A tryptophan on one of the target's helices stands out at this site, surrounded by a helix, a loop and a second helix of a 70-residue minibinder. The target is a general stress protein with an FMN-binding split barrel domain, from Rhodobacterales.

Target sequence: MADVDQLNSNPESALYDALNDTRTGMLGLKGSEQHMQPMTHFADQDAGKIRFVTARDTDLAQALTVNLTVKQAARFTVVSKGQDFHACIDGTLEQVVDPQTLKDLWSPVLGAWFDGGPEDPDVVLLEFTPTEAAMWASTGNPLRFGYEIAKANMNDDAKPDLGSHVVHTFAPAKLAHSAA

Starting binder: SNYANLSPRERRREDLEAELSELENQLDMHKTMAAAFGRSSKKPNEGLFREVREELIADIAAVKAKLAAV

The predicted pose of the binder on its target:
């Protein structure tokens, strides 16, 4: 459920809360001839990552294998289930080898596709690091909608507080040590 | 969230709503993975694929029943 006030005051938390309330979005590489594709995602605000689990022979996974050591410019879009939050997230995407993360993410849904479990050789783990996001939130609360419309009608200069649009730039990851 | 400020009944409801949301997300993931593998040679284990869907639907119904009782 979207929170307009949270989006205005703490856009990173608003984004990750919205991402954690869904499991579907469209992911693609910038500059690719391939269209964006549906992907299931797992957001991790503490790590600053959005993760995806897919299969090695998908078009996206194959495109990333061209240069495994280079992060690719990418875009991920999501719409909340109630359609009251939308995000277009730019960042970098890479294939990673992280068996512990795969075990932590694993569920019977993934198990139906990968007979070998989290260690199945067909599993590909992708990590997306956001750099910038455009986000739109609107109230889904009918009482607040009615209240804001009534307030605006009583004051010709007042605008209803029904939604917000924020563009947020994410800070680069900090190094663990101080270097001059 | 201000979970610590909730009454016991409010905490129960919020916990059940979070459980329901995660189950519904898993059902959505079940659908999304089928779409995402449309061009791949990857096939699900058919029996397990069906059983997972049935268990998710049953678990969702059970949580909804608990929510109605709160």
């Amino acid at each position: 459920m979207a929170d307009v006030d949270q989006l205005n005051s703490n856009p990173e938390s608003a984004l990750y809360d919205a991402l954690n309330d869904t499991r579907t979005g469209m992911l693609g590489l910038k500059g690719s001839e391939q269209h964006m594709q549906p992907m299931t995602h797992f957001a991790d605000q503490d790590a600053g990552k959005i993760r995806f689990v897919t299969a090695r022979d998908t078009d996206l996974a194959q495109a990333l294998t061209v240069n495994l050591t280079v992060k690719q410019a990418a875009r991920f879009t999501v719409v909340s289930k109630g359609q009251d939050f939308h995000a277009c997230i730019d960042g970098t995407l890479e294939q990673v080898v992280d068996p512990q993360t795969l075990k932590d993410l694993w569920s019977p849904v993934l198990g139906a596709w990968f007979d070998g479990g989290p260690e199945d050789p067909d599993v590909v783990l992708l990590e997306f690091t956001p750099t910038e996001a455009a986000m739109w939130a609107s109230t889904g609360n009918p009482l607040r909608f009615g209240y804001e419309i009534a307030k605006a009608n009583m004051n010709d200069d007042a605008k209803p507080d029904l939604g917000s649009h924020v563009v947020h730039t994410f800070a680069p990851a900090k190094l663990a040590h101080s270097a001059a | 969230s201000n979970y610590a400020n909730l009454s016991p009944r409010e905490r129960r409801r919020e916990d059940l709503e979070a459980e329901l949301s995660e189950l519904e997300n898993q059902l959505d993931m079940h659908k999304t993975m089928a779409a995402a593998f449309g061009r791949s040679s990857k096939k699900p284990n058919e029996g397990l694929f069906r059983e997972v869907r049935e268990e998710l639907i049953a678990d969702i119904a059970a949580v909804k029943a608990k929510l109605a009782a709160v």

All structures and outcomes here are computed predictions, with no measurements behind them. Each step mutates the parent sequence, meaning the best binder so far, and only improvements are carried forward.

## Step 1: Asn25 and Pro44

Do aspartates in place of Asn25 and Pro44 raise predicted binding? They don't; they lower it sharply. On the first helix, Asp25 trades hydrogen bonds to the target's Asn20 and Lys81 for salt bridges with Arg23 and Lys81, while loop position 44 leaves the target's Trp113. The binder's Glu22 and Lys42 also lose their salt bridges. Neither mutation can be blamed alone.

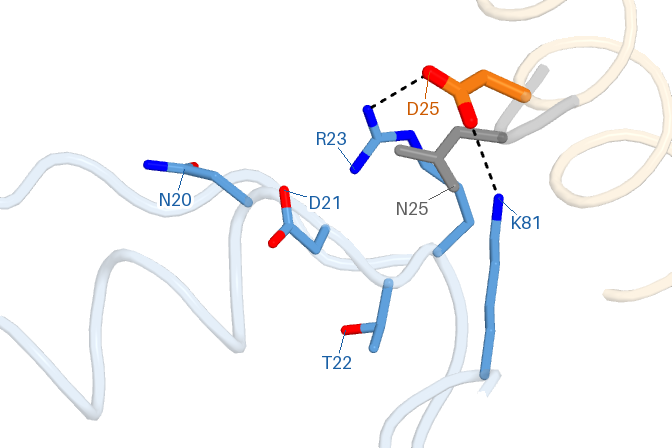
Aspartate (orange) in place of Asn25 (gray), with target Asn20, Arg23 and Lys81 (blue). Throughout, dashed lines are the polar contacts of just the one model drawn; the text counts only contacts that most of the models share.

## Step 2: Arg39 and Pro44

Are glutamates in place of Arg39 and Pro44 likely to hurt the interaction? Yes, they are predicted to hurt it. The binder's loop loses a salt bridge to the target's Asp59 and packing against Trp113, and neither glutamate finds a lasting partner. Added negative charge may suit this acidic neighbourhood poorly.

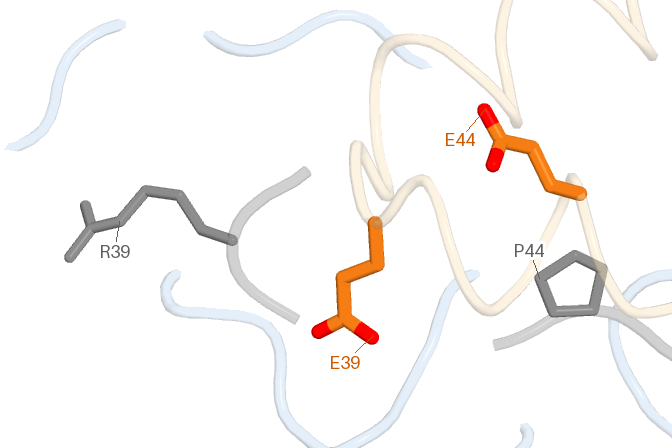
Glutamates in place of Arg39 and Pro44, with the old binder laid onto the new pose.

## Step 3: Lys43

Does leucine in place of Lys43 strengthen the binder's hold? No, modelled binding stays roughly where it was. Either side chain at this loop position only grazes the target's Trp113, so leucine probably has little surface to bury.

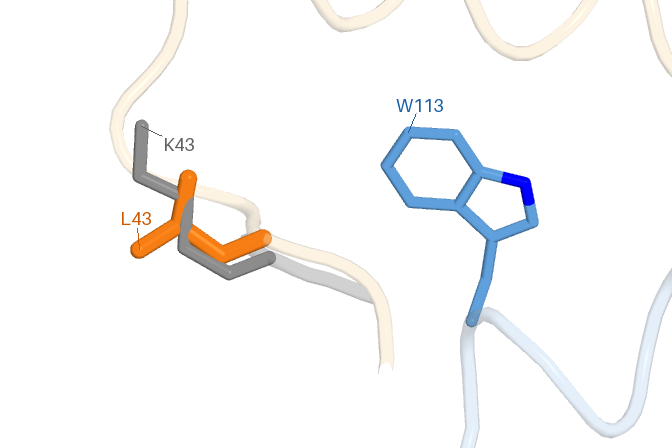
Leucine in place of Lys43, with target Trp113.

## Step 4: Ala35

Does valine in place of Ala35 hurt binding? No, predicted binding is essentially unchanged. Despite its extra bulk, valine on the first helix remains at the fringe of the target's Pro38, just as alanine does.

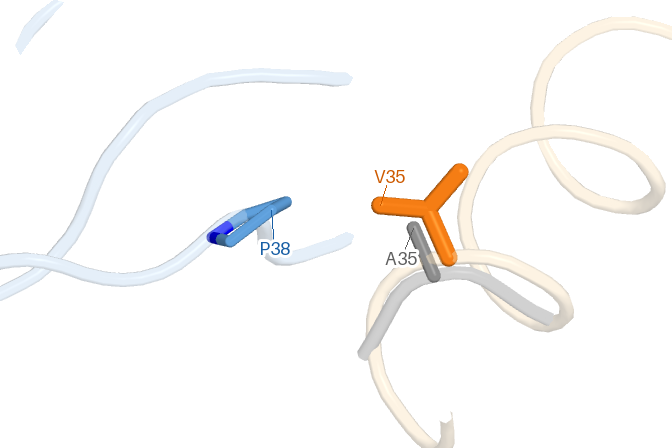
Valine in place of Ala35, with target Pro38.

## Step 5: Ala34 and Arg39

Do proline in place of Ala34 and glutamine in place of Arg39 raise predicted binding? They do, and both enter the parent sequence. Late in the first helix, Pro34 rests against the target's Trp113, which alanine hardly reaches. In the loop, Gln39 gives up the salt bridge to the target's Asp59. Packing ring against ring may outweigh that loss, but neither mutation is tested alone.

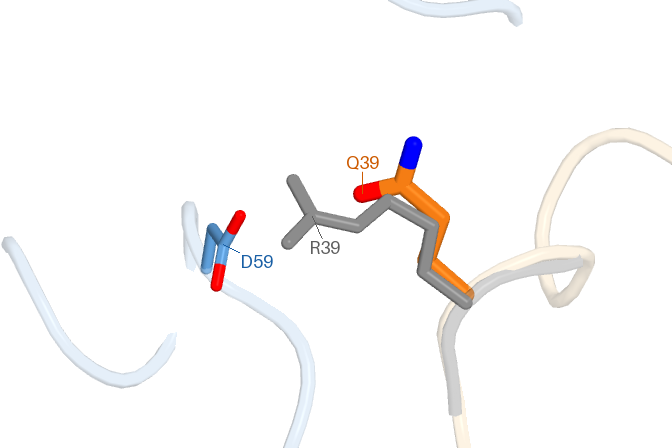
Glutamine in place of Arg39, with target Asp59.

## Step 6: Met29

Is alanine in place of Met29 likely to harm the interaction? No, it is expected to stay about the same. This first-helix position loses its packing against the target's Arg23, Thr40, Phe42 and Val109. The binder's Met33 now reaches Thr40, which may partly compensate.

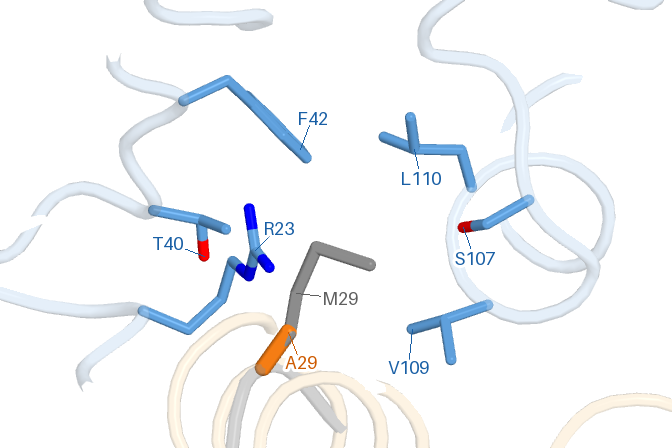
Alanine in place of Met29, with target Arg23, Thr40, Phe42 and Val109.

## Step 7: Glu22

Does threonine in place of Glu22 tighten the binder's grip? No, predicted binding gets far weaker. Glu22, on the first helix, forms a salt bridge with the target's Arg23 that a short, neutral threonine cannot make. The variant cannot be placed reliably on the target, so blaming that bridge is an inference.

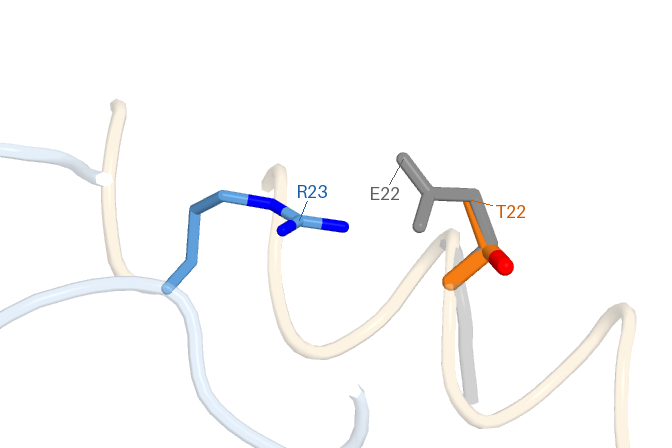
Threonine in place of Glu22, laid onto the earlier pose, with target Arg23.

## Step 8: Ser21 and Pro34

Do tryptophan in place of Ser21 and isoleucine in place of Pro34 hurt binding? Yes, computed binding suffers badly. On the first helix, Trp21 gains contact with the target's Asp21, but Ile34 scarcely meets its Trp113. The binder's Ser40 and Ser41 also lose hydrogen bonds to the target's Asp57. Either bulky newcomer could be disturbing the fit.

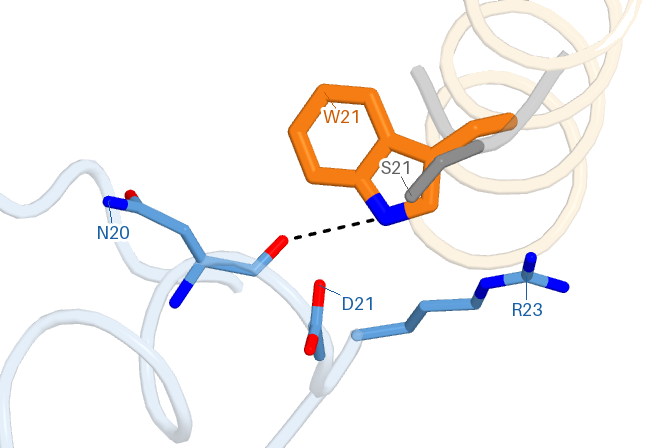
Tryptophan in place of Ser21, with target Asn20, Asp21 and Arg23.

## Step 9: Pro44

Does leucine in place of Pro44 raise predicted binding? It doesn't; it lowers it greatly. Proline lies against the target's Trp113, while the variant yields no dependable pose. Leucine is also nonpolar, so proline's rigid ring may be what counts, shaping the loop. That would fit the losses in steps 1 and 2 too.

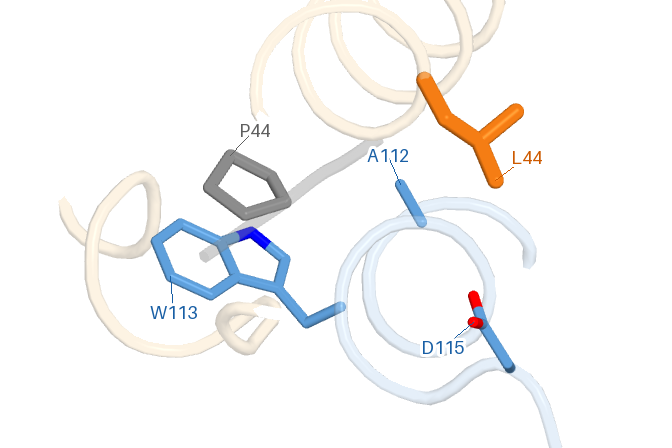
Leucine in place of Pro44, laid onto the earlier pose, with target Ala112, Trp113 and Asp115.

## Step 10: Phe49

Is methionine in place of Phe49 likely to hurt the interaction? No, the modelled interaction stays much the same. From the second helix, both side chains cover the target's Ala112 and Trp113, suggesting that an aromatic ring is optional here.

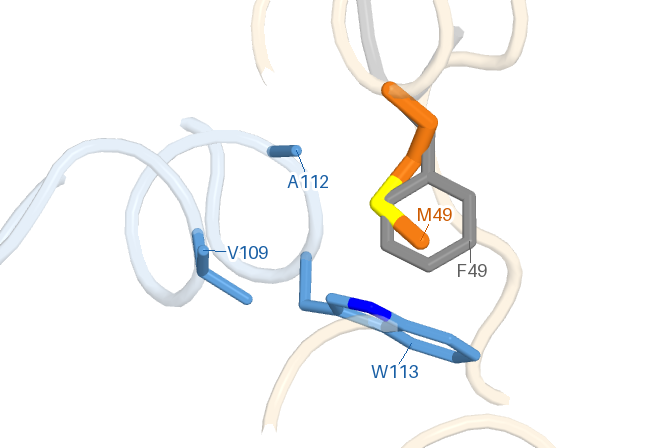
Methionine in place of Phe49, with target Val109, Ala112 and Trp113.

## Step 11: Asn25

Does phenylalanine in place of Asn25 strengthen the hold on the target? No, predicted binding gets weaker. The ring lies against the target's Arg23 and Phe42 but cannot make asparagine's hydrogen bonds to Lys81 and the Asn20 backbone. As in step 1, the binder's Glu22 loses its salt bridge, so a small neutral amide may best preserve this polar network.

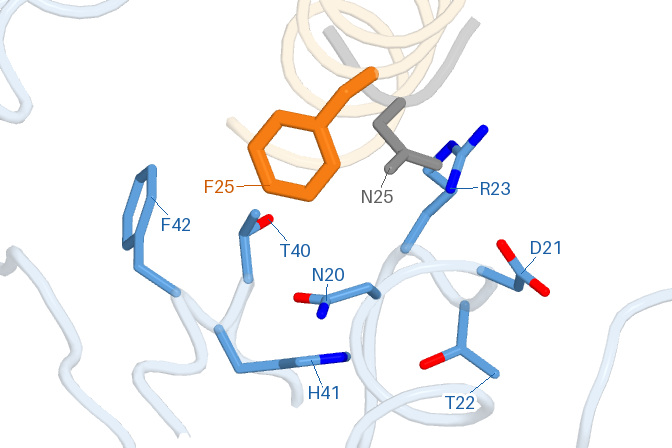
Phenylalanine in place of Asn25, with target Asn20, Arg23 and Phe42.

## Step 12: Pro34 and Ala36

Do alanine in place of Pro34 and leucine in place of Ala36 hurt binding? No, computed binding is essentially unchanged. Position 34 largely lets go of the target's Trp113, and the loop loses hydrogen bonds to its Asp57. Near the first helix's end, Leu36 gains packing against the target's Gln37 and Met39, perhaps offsetting those losses.

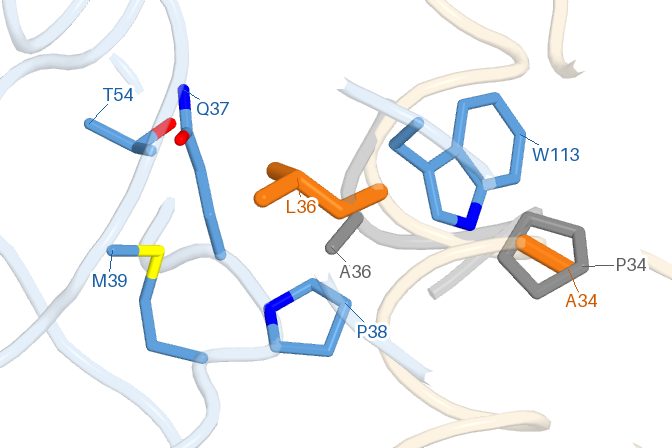
Alanine in place of Pro34 and leucine in place of Ala36, with target Gln37, Met39 and Trp113.

## Step 13: Ser40 and Phe49

Do glycine in place of Ser40 and leucine in place of Phe49 raise predicted binding? They don't; they lower it. Glycine lacks the hydroxyl that bonds to the target's Asp57 and may loosen the loop. Leu49 still meets the target's Ala112 and Trp113. The contacts point toward glycine, but the mutations are not separated.

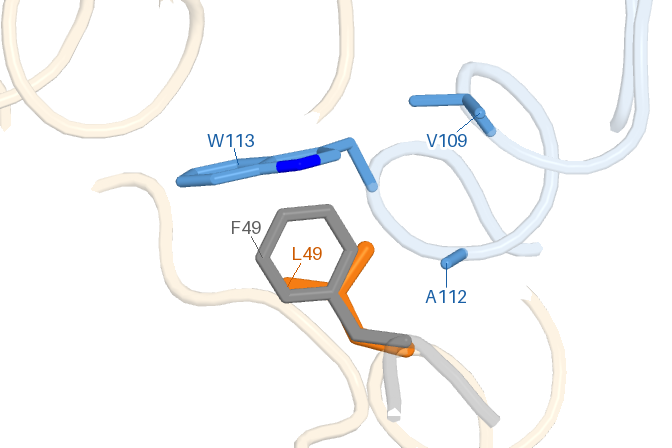
Leucine in place of Phe49, with target Val109, Ala112 and Trp113.

## Step 14: Phe37

Is leucine in place of Phe37 likely to harm the interaction? No, it is actually predicted to help, and Leu37 joins the parent sequence. At the end of the first helix, both residues nestle against the target's Thr54, Ala55, Trp113 and Phe114. The smaller side chain may fit more comfortably, though the unchanged contacts do not explain the gain.

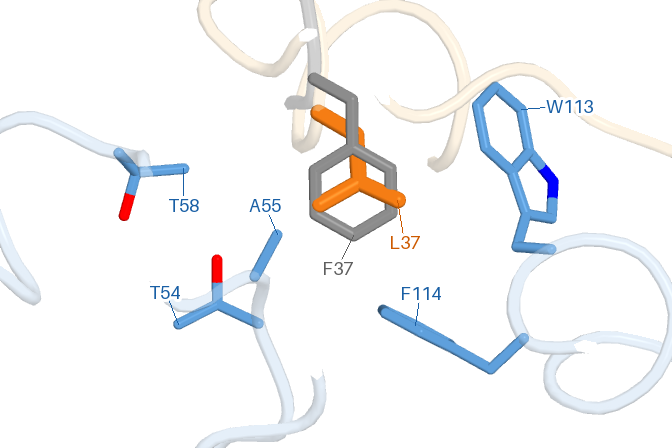
Leucine in place of Phe37, with target Thr54, Ala55, Trp113 and Phe114.

## Step 15: Thr32 and Ala36

Do methionine in place of Thr32 and glutamine in place of Ala36 strengthen the binder's hold? No, predicted binding stays about level. On the first helix, Met32 loses a hydrogen bond to the target's Thr24 but reaches Pro38 and Thr40. Gln36 adds hydrogen bonds to the target's Thr40 and Val53 backbone, which may only repay the cost of shedding water.

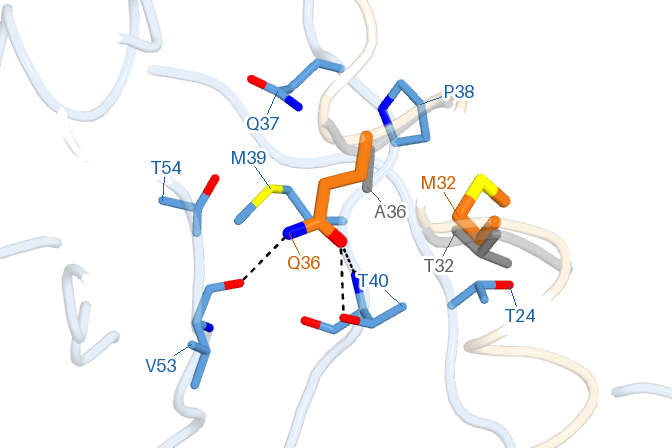
Methionine in place of Thr32 and glutamine in place of Ala36, with target Thr24, Pro38, Thr40 and Val53.

## Step 16: Thr32

Does methionine in place of Thr32 hurt binding on its own? No, modelled binding hardly changes. Methionine still leans on the target's Thr24 without threonine's hydrogen bond, so that bond appears dispensable.

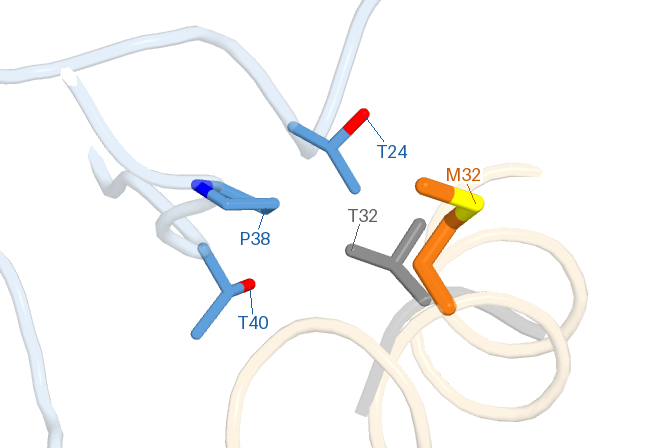
Methionine in place of Thr32, with target Thr24, Pro38 and Thr40.

## Step 17: Met29 and Lys42

Do leucine in place of Met29 and tyrosine in place of Lys42 raise predicted binding? They don't; it falls steeply. Leu29 keeps methionine's partners and adds the target's Leu110. In the loop, Tyr42 gains hydrogen bonds to the target's Asp115, Gly116 and Asp120 but forfeits the salt bridge to Asp122. The binder's Glu22 also loses its bridge, and Asn25 its bond to the target's Lys81. These losses may outweigh the gains, with neither mutation singled out.

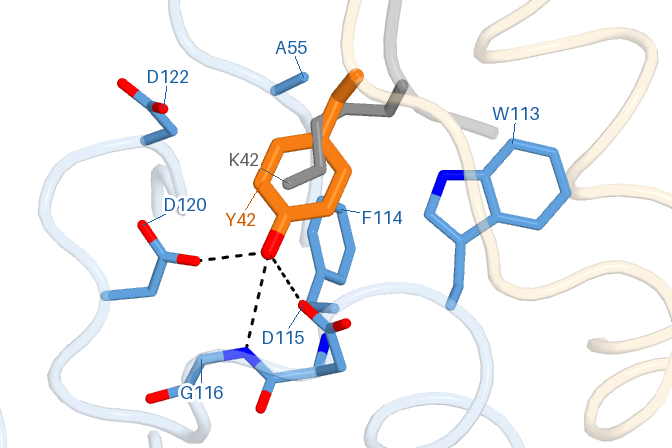
Tyrosine in place of Lys42, with target Trp113, Asp115, Asp120 and Asp122.

## What does this target want from a binder?

The best design overall carries proline in place of Ala34, leucine in place of Phe37 and glutamine in place of Arg39. It is predicted to bind better than the start, with a confidently modelled interface.

Final binder: SNYANLSPRERRREDLEAELSELENQLDMHKTMPAALGQSSKKPNEGLFREVREELIADIAAVKAKLAAV

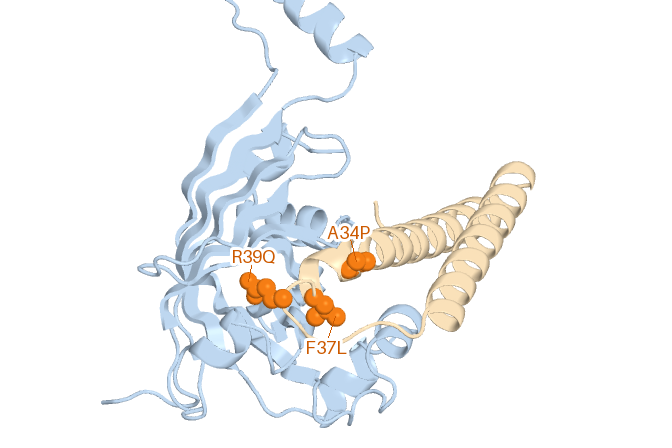
The final complex, with the target pale blue, the binder pale orange and the changed side chains as orange spheres.

The predictions favor a nonpolar collar around the target's Trp113, formed by the binder's Met33, Pro34, Leu37, Pro44 and Phe49. Leucine outdoes phenylalanine at 37, proline is preferred at 44, and methionine can serve at 49. The gain with Pro34 is seen only alongside Gln39.

Around that core, they favor matched polar partners: binder Glu22 with target Arg23, binder Asn25 with target Asn20 and Lys81, and, less certainly, binder Lys42 with target Asp122. The loop serines facing the target's Asp57 may help, although step 12 loses bonds there at no net cost. Binder positions 32, 35, 36 and 43 tolerate the mutations tried, and 29 accepts alanine.

The predictions argue against replacing the binder's Pro44, disturbing its Glu22 or Asn25, and adding bulk merely to gain contacts, since the larger side chains that reach new partners here often leave computed binding flat or weaker.